# Reshaping a minibinder against cobalt-precorrin-6A reductase

Our starting design is a 75-residue minibinder that lays one strand alongside its target and reaches across the neighboring surface with its loops. The target is cobalt-precorrin-6A reductase from Rhodobacterales.

Target sequence: MRLLLLAGTAEARQVAGRIAGMRGVTALASLNGDTSHPAQLKLPTRIGGFGGRAGFELYLRRHSIDAVLDATHPFAVNITRRTAEVCAETGVAYAQLLRPEWEPGPGDAWTCADREEAVADLIPEGATVFLATGPKGIGRFHGLAGRRILCRRIDQARGAFPFKGGDWIVARPPFTVADEIALFRAHAVDWLVARNSGGGAGRAKLDAAREMGLNVAMIRRPAQPDVLRVPDPEAAVAWVRDLR

Starting binder: FKERIKDYPVKLDNPEYGEAKIRLYIYEQLADKKYRAIASLIIEGKVMAQYAATVTEIDGEDIIMFEKPLFDPFN

Predicted structure:
């Protein structure tokens, strides 16, 4: 059985490690997401796009792919839709590995937004806002212009922050809960902005916000297509095993 | 044989990271369509991790086996 693993999350790495030696399965990984630990895949790996919908269909046919495990990032819904539609049309087995959303608990002060552009409606003027959404696509937050805005990046920015009131913070991951608390205190952060990606890797900033009583503007995960879905690596491995 | 460098844009699971790519430096031919390489994870222009890798060219596509970490501060 020939499996294509779309590796877009930390959960994809866990599955890859389990299927790399699985009898009756020949697996190929495709890197479209989480590559921070590529050696942990332990699979033959390709990198890059497939050339749109038509290119993906040709790829499945040319490589005689029997099944696709879609472990792409929860926010990559266009990829998930394209993949599920092509698999359905071509008779290739498909499952989405989709990790649970983060849920608020005791001490959390979350208010949700449907999009990055809507975050400014939640955050009062005069607030100090930490954008935990990274430098890519920061223009979507232009409605926050004039508040005190902080966004983290790994290396020094070449230019000024793209809108009024913003400053870059240079720091390299990983960040512990203590690191996040120290940062938020040093800058007098009032609001944290985050995307609900789920999983363990992004928990430190949310745990720090909880401990400090910060307000969180949580950007909702986009609507997912109606597909066969597994919630964790164990269920994904069981699905692959049953396809042999 | 001629050394080559290939850059592959990638997206990371953690959205706090900006632009990222894998740079594949192919520096030795081991056999027909099989090569030794160094793979670098580059985030916002900075080399964040490096791995030994083997590359096999199949149907004009580079298939990579990532092997020994040379430098990986994420682990």
């Amino acid at each position: 059985m020939r499996l294509l693993l779309l590796a877009g999350t930390a959960e994809a790495r866990q599955v890859a490690g389990r299927i790399a030696g699985m009898r009756g399965v020949t697996a190929l990984a495709s890197l479209n997401g989480d590559t921070s630990h590529p050696a942990q895949l332990k699979l033959p790996t390709r990198i890059g796009g497939f050339g749109g919908r038509a290119g993906f269909e040709l790829y499945l046919r040319r490589h005689s792919i029997d099944a696709v495990l879609d472990a792409t990032h929860p926010f990559a819904v266009n990829i998930t839709r394209r993949t599920a539609e092509v698999c359905a049309e071509t008779g290739v087995a498909y499952a989405q590995l989709l990790r649970p959303e983060w849920e608020p608990g005791p001490g959390d002060a979350w208010t949700c937004a449907d999009r990055e552009e809507a975050v400014a409606d939640l955050i009062p003027e005069g607030a100090t806002v930490f954008l935990a959404t990274g430098p890519k696509g920061i223009g979507r937050f232009h409605g926050l212009a004039g508040r005190r805005i902080l966004c983290r990046r790994i290396d020094q920015a070449r230019g000024a922050f793209p809108f009024k009131g913003g400053d870059w913070i240079v720091a390299r991951p990983p960040f512990t809960v203590a690191d996040e608390i120290a940062l938020f205190r040093a800058h007098a952060v009032d609001w944290l902005v985050a995307r609900n990606s789920g999983g363990g890797a992004g928990r430190a900033k949310l745990d720090a916000a909880r401990e400090m009583g910060l307000n969180v503007a949580m950007i909702r995960r986009p609507a997912q297509p109606d597909v066969l879905r597994v919630p964790d690596p164990e269920a994904a491995v069981a699905w692959v095993r049953d396809l042999r | 044989f001629k050394e080559r460098i290939k850059d592959y844009p990638v997206k990371l699971d953690n959205p706090e990271y900006g632009e990222a790519k894998i740079r594949l430096y192919i520096y030795e031919q081991l056999a027909d369509k099989k090569y030794r390489a160094i793979a670098s994870l580059i985030i916002e222009g900075k080399v964040m991790a490096q791995y030994a890798a083997t590359v096999t060219e199949i149907d004009g596509e580079d298939i990579i086996m990532f092997e020994k970490p040379l430098f990986d501060p994420f682990n």

Every structure and outcome here is computed, and none comes from an assay.

The binder's strand from Glu61 to Phe66 runs past the target's Pro44 to Ile47, while its loop from Val10 to Tyr17 extends from the target's Thr35 toward Ile154. Each round makes one mutation in the parent, the best design so far.

## Round 1: Val10His

The predicted effect of Val10His on binding is neutral. In this binder loop, valine rests against the target's Thr35. Histidine also reaches Leu31 and Gly33 and hydrogen-bonds to the backbone of Gly33 and Thr35. The binder's Leu12 loses Thr35, however, which may offset the gain. We keep the parent.

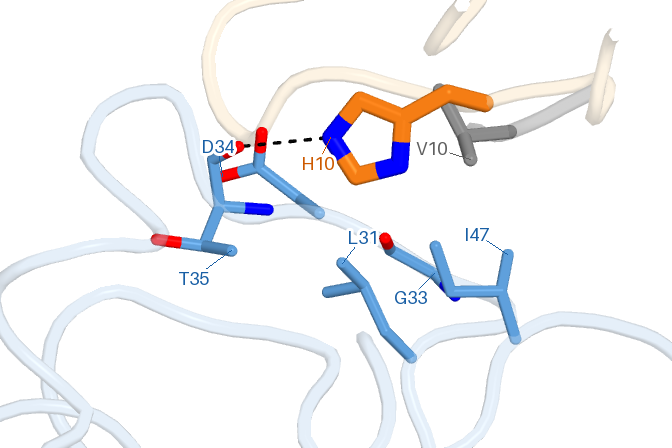
Val10His near target Leu31, Gly33 and Thr35, with the old side chain gray, the new one orange and target residues blue. Throughout, dashed lines are the polar contacts of just the one model drawn; the description keeps to bonds found in a majority of the models.

## Round 2: Asp72Ala

After Asp72Ala, the binder is predicted to hold on about as tightly as the parent. This strand aspartate only grazes the target's Ser36 and His37, and alanine makes no lasting contact. The carboxylate apparently contributes little, and the parent stays.

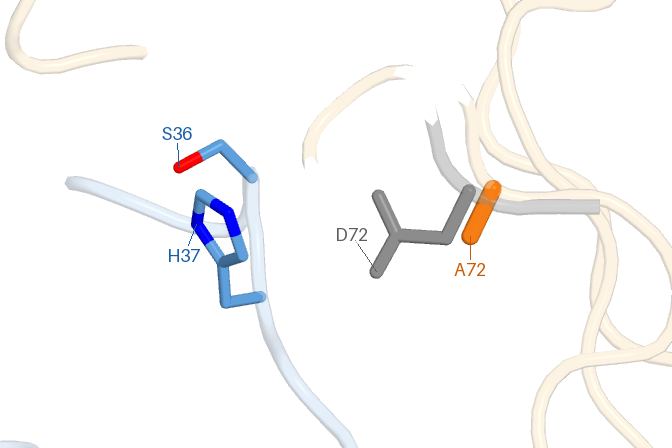
Asp72Ala beside target Ser36 and His37.

## Round 3: Glu61Ser

Predicted binding with Glu61Ser worsens. From the binder's strand, glutamate packs against the target's Arg46 and Tyr59, forming a salt bridge with the first and a hydrogen bond with the second. Serine is short and uncharged, and keeps none of this. Both reach and charge probably matter, and we retain glutamate.

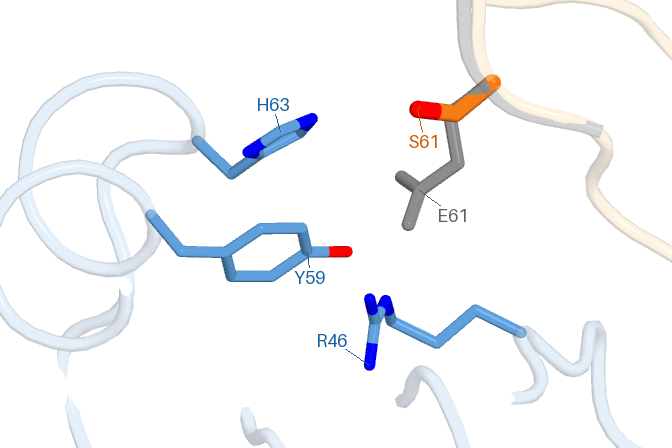
Glu61Ser with target Arg46, Tyr59 and His63.

## Round 4: Asn75Leu

Asn75Leu has essentially no effect on predicted binding. The binder's last residue leans on the target's His37 whether it is polar asparagine or greasy leucine. A chain end may be too mobile to profit from extra hydrophobic surface. The parent is unchanged.

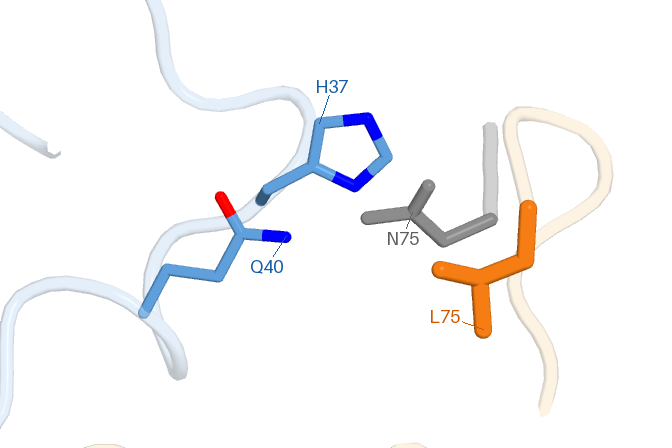
Asn75Leu near target His37 and Gln40.

## Round 5: Val10Phe

With Val10Phe, the modelled grip is about as tight as the parent's. The ring keeps the target's Thr35 and adds Gly33, while farther away the binder's Glu44 loses its hydrogen bond to the target's Ile154. Valine, histidine and phenylalanine all fare alike, suggesting a tolerant position. Valine stays.

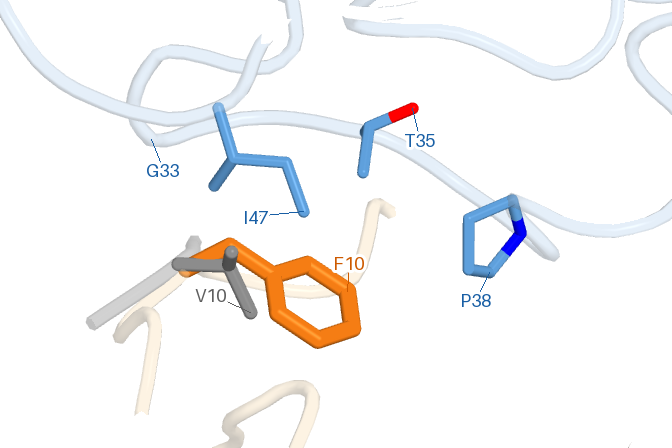
Val10Phe with target Gly33, Thr35, Pro38 and Ile47.

## Round 6: Ile64Gln

Computed binding weakens with Ile64Gln. Both residues pair their backbone with the target's Thr45 and lie against its Ile47, so the contacts alone don't explain the loss. Plausibly, a polar amide is a poorer neighbor for Ile47, and the branched isoleucine is better at keeping the binder's strand extended. We keep isoleucine.

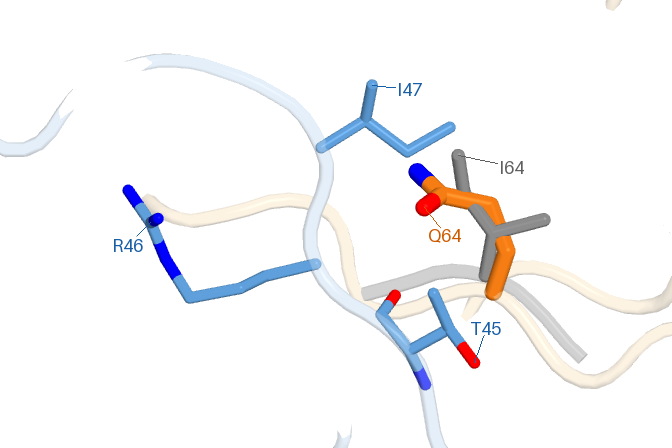
Ile64Gln alongside target Thr45, Arg46 and Ile47.

## Round 7: Phe71Gln

The computed effect of Phe71Gln on binding is negligible. Neither side chain at this strand position stays in touch with the target. Some contacts shift elsewhere, but the ring itself seems dispensable for the interface. We continue with the same parent.

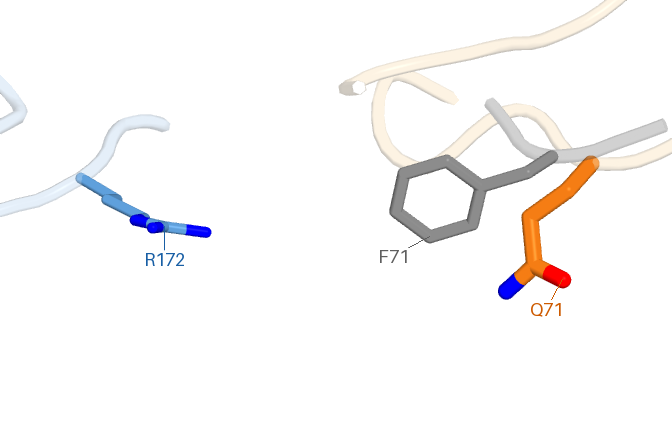
Phe71Gln with target Arg172.

## Round 8: Lys11Arg

After Lys11Arg, the binder is expected to hold the target much as the parent does. This loop lysine makes a backbone-to-backbone hydrogen bond with the target's Asp34. Arginine preserves it and adds a similar link to Gly33. Since these bonds use the main chain, the choice of positive side chain may matter little. Lysine remains.

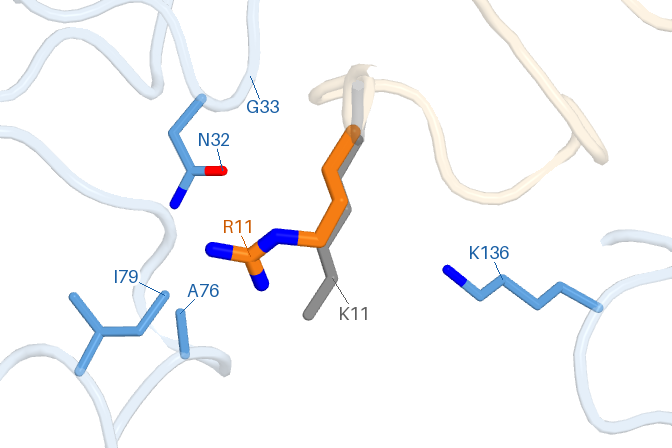
Lys11Arg near target Asn32, Gly33 and Lys136.

## Round 9: Asp13Glu

Predicted binding with Asp13Glu improves. The binder's loop aspartate forms a salt bridge with the target's Arg99 and hydrogen-bonds to His73 and the backbone of Ala10, but it sits near the like charges of the target's Glu11 and Asp34.

Glutamate, one carbon longer, keeps the Arg99 and Ala10 interactions. It gives up His73, moves away from Asp34, and gains hydrogen bonds to Ser36 and the backbone of Thr35. The extra length probably lets the loop settle more comfortably while still reaching the arginine. This design becomes the parent.

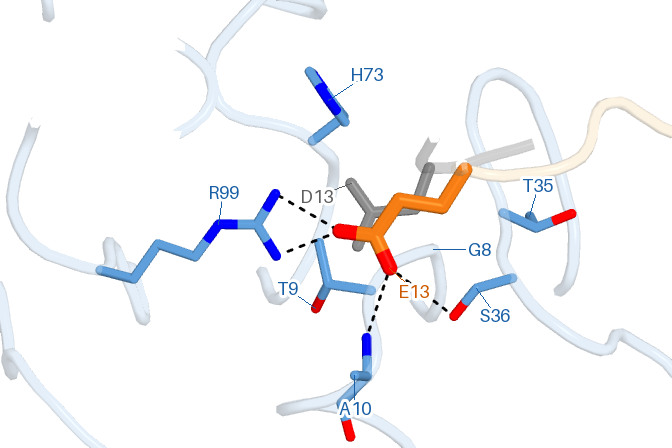
Asp13Glu among target Ala10, Thr35, Ser36, His73 and Arg99.

## Round 10: Lys11Arg with Glu13 in place

Lys11Arg has no appreciable effect on predicted binding in the new parent. Here the binder's lysine lies against the target's Gly33, Asp34 and Lys136, and pairs its backbone with Thr35. Arginine adds a salt bridge to Asp34 but remains near the positive Lys136. Amid such mixed charges, a new bridge may be worth little. We keep lysine.

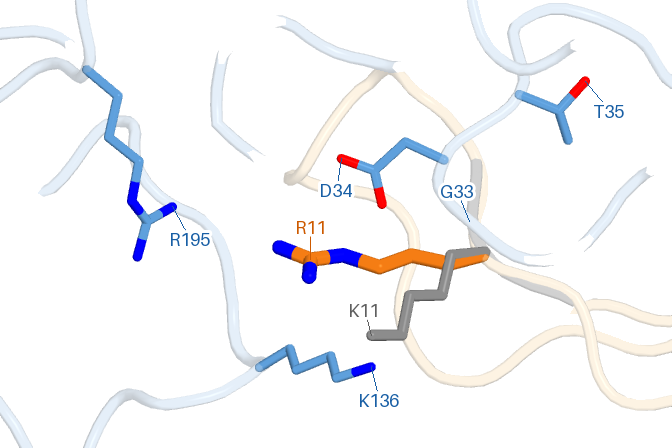
Lys11Arg with target Asp34, Thr35 and Lys136.

## Round 11: Glu13Gln

After Glu13Gln, the binder is predicted to hold on more loosely than the parent. Glutamine has nearly the shape of glutamate, without the charge. It still meets the target's Thr9 and Ala10, but the Arg99 salt bridge goes, along with the hydrogen bonds to Thr35 and Ser36. Attraction to Arg99 seems to outweigh repulsion from the target's Glu11. Glutamate stays.

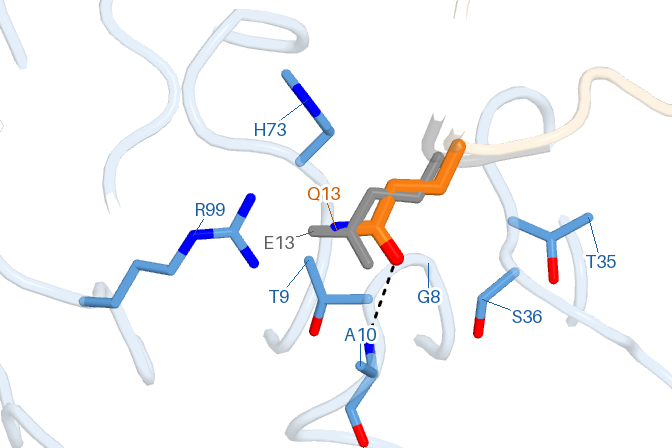
Glu13Gln among target Thr9, Ala10, Ser36 and Arg99.

## Round 12: Leu12Pro

Modelled binding with Leu12Pro holds steady. In the parent's loop, leucine touches the target's Pro38 and pairs its backbone with Thr35. Proline, which has no backbone NH, loses both and only brushes Asp34. Meanwhile the binder's Glu16 gains a backbone hydrogen bond with the target's Ile154, perhaps compensating. The parent stands.

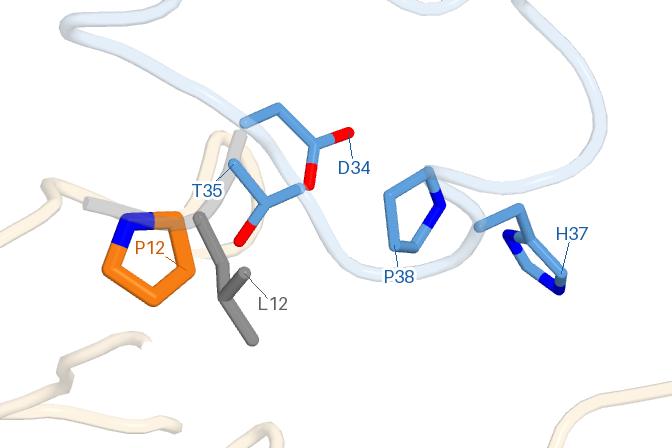
Leu12Pro near target Asp34, Thr35 and Pro38.

## Round 13: Phe66Thr

The predicted effect of Phe66Thr on binding is unfavorable. From the binder's strand, phenylalanine covers the target's Ala39 and Thr45. Threonine stays against Ala39 and hydrogen-bonds to its backbone, but no longer reaches Thr45. That polar bond probably cannot replace the surface a large ring buries, and we retain phenylalanine.

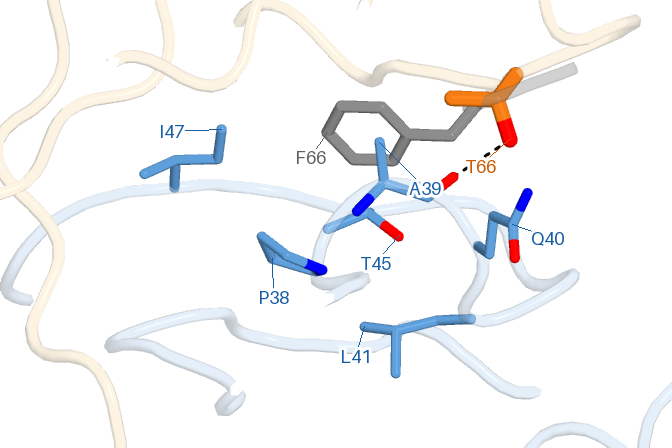
Phe66Thr with target Pro38, Ala39 and Thr45.

## Round 14: Glu16Lys

With Glu16Lys, the expected grip is looser than the parent's. This loop glutamate rests against the target's Arg152 and forms a salt bridge with it. Lysine reverses the charge, loses the arginine and merely skims Gly134 and Pro135. The broken charge pair is the likely cause, so Glu16 stays.

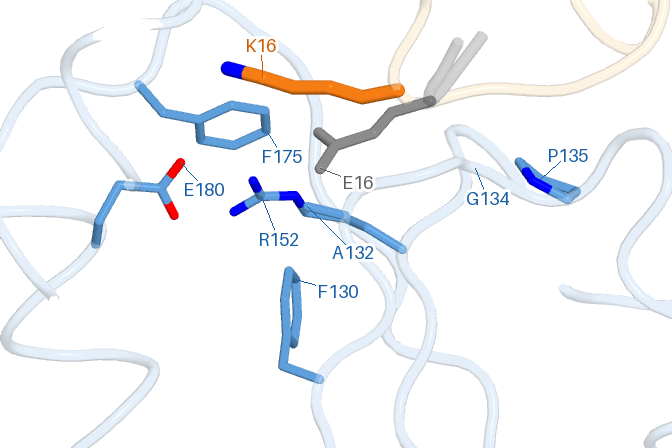
Glu16Lys near target Gly134, Pro135 and Arg152.

## Round 15: Pro73Lys

Computed binding with Pro73Lys improves. Neither residue at this binder loop position makes lasting contact with the target, so direct contacts don't explain the gain. Elsewhere, the binder's Glu16 gains packing and a backbone hydrogen bond with the target's Ile154, and its Gly18 bonds to the target's Asp155, while some other packing is lost.

Removing a rigid proline may let the binder reseat itself. The same Glu16 bond appeared with Leu12Pro without a net benefit, though, so it is unlikely to be the whole explanation. We carry Lys73 forward.

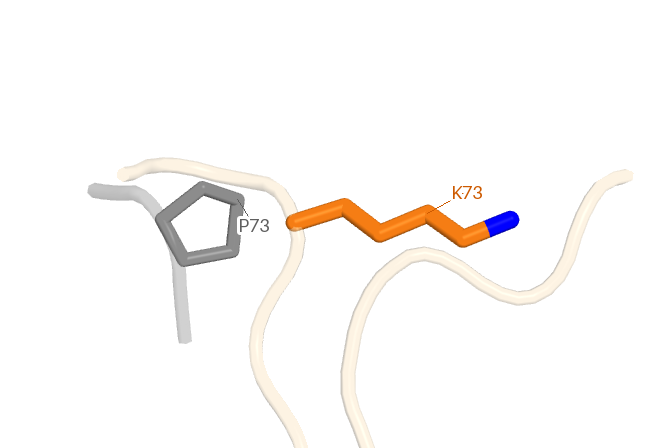
Pro73Lys, with no target residue close enough to be drawn.

## The resulting design

The best design combines Asp13Glu and Pro73Lys. Its predicted binding is far better than that of the starting design, and its interface is modelled with confidence.

Final binder: FKERIKDYPVKLENPEYGEAKIRLYIYEQLADKKYRAIASLIIEGKVMAQYAATVTEIDGEDIIMFEKPLFDKFN

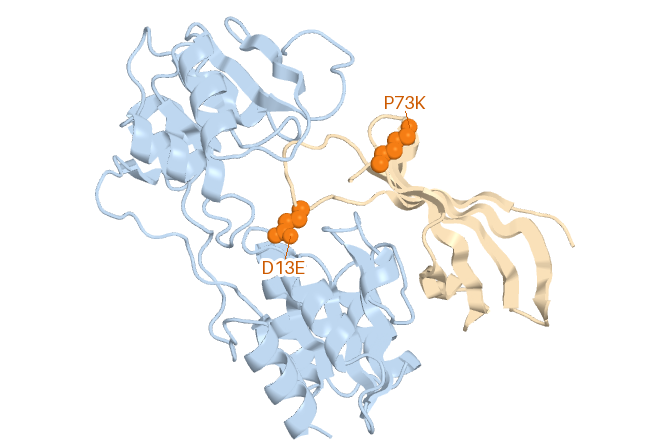
The final complex, with the target pale blue, the binder pale orange and the side chains that differ from the start as orange spheres.

## What this target wants

The predictions favor acidic binder side chains facing the target's arginines: Glu13 at Arg99, Glu16 at Arg152 and Glu61 at Arg46. At position 13, glutamate does better than either the shorter aspartate or the neutral glutamine. Its Arg99 bridge persists in the final model, although its hydrogen bonds to Thr35 and Ser36 do not.

They also favor hydrophobic side chains along the paired strand, with the binder's Ile64 against the target's Ile47 and a large ring at position 66 covering Ala39 and Thr45. Away from the interface, lysine is preferred to proline at binder position 73, for reasons that remain uncertain.

Binder positions 10, 11, 12, 71, 72 and 75 tolerate the substitutions tried, and extra hydrogen bonds or a salt bridge at 10 or 11 bring no predicted gain. The changes to avoid are neutralizing or reversing the three glutamates' charges, and putting polar residues in place of Ile64 or Phe66.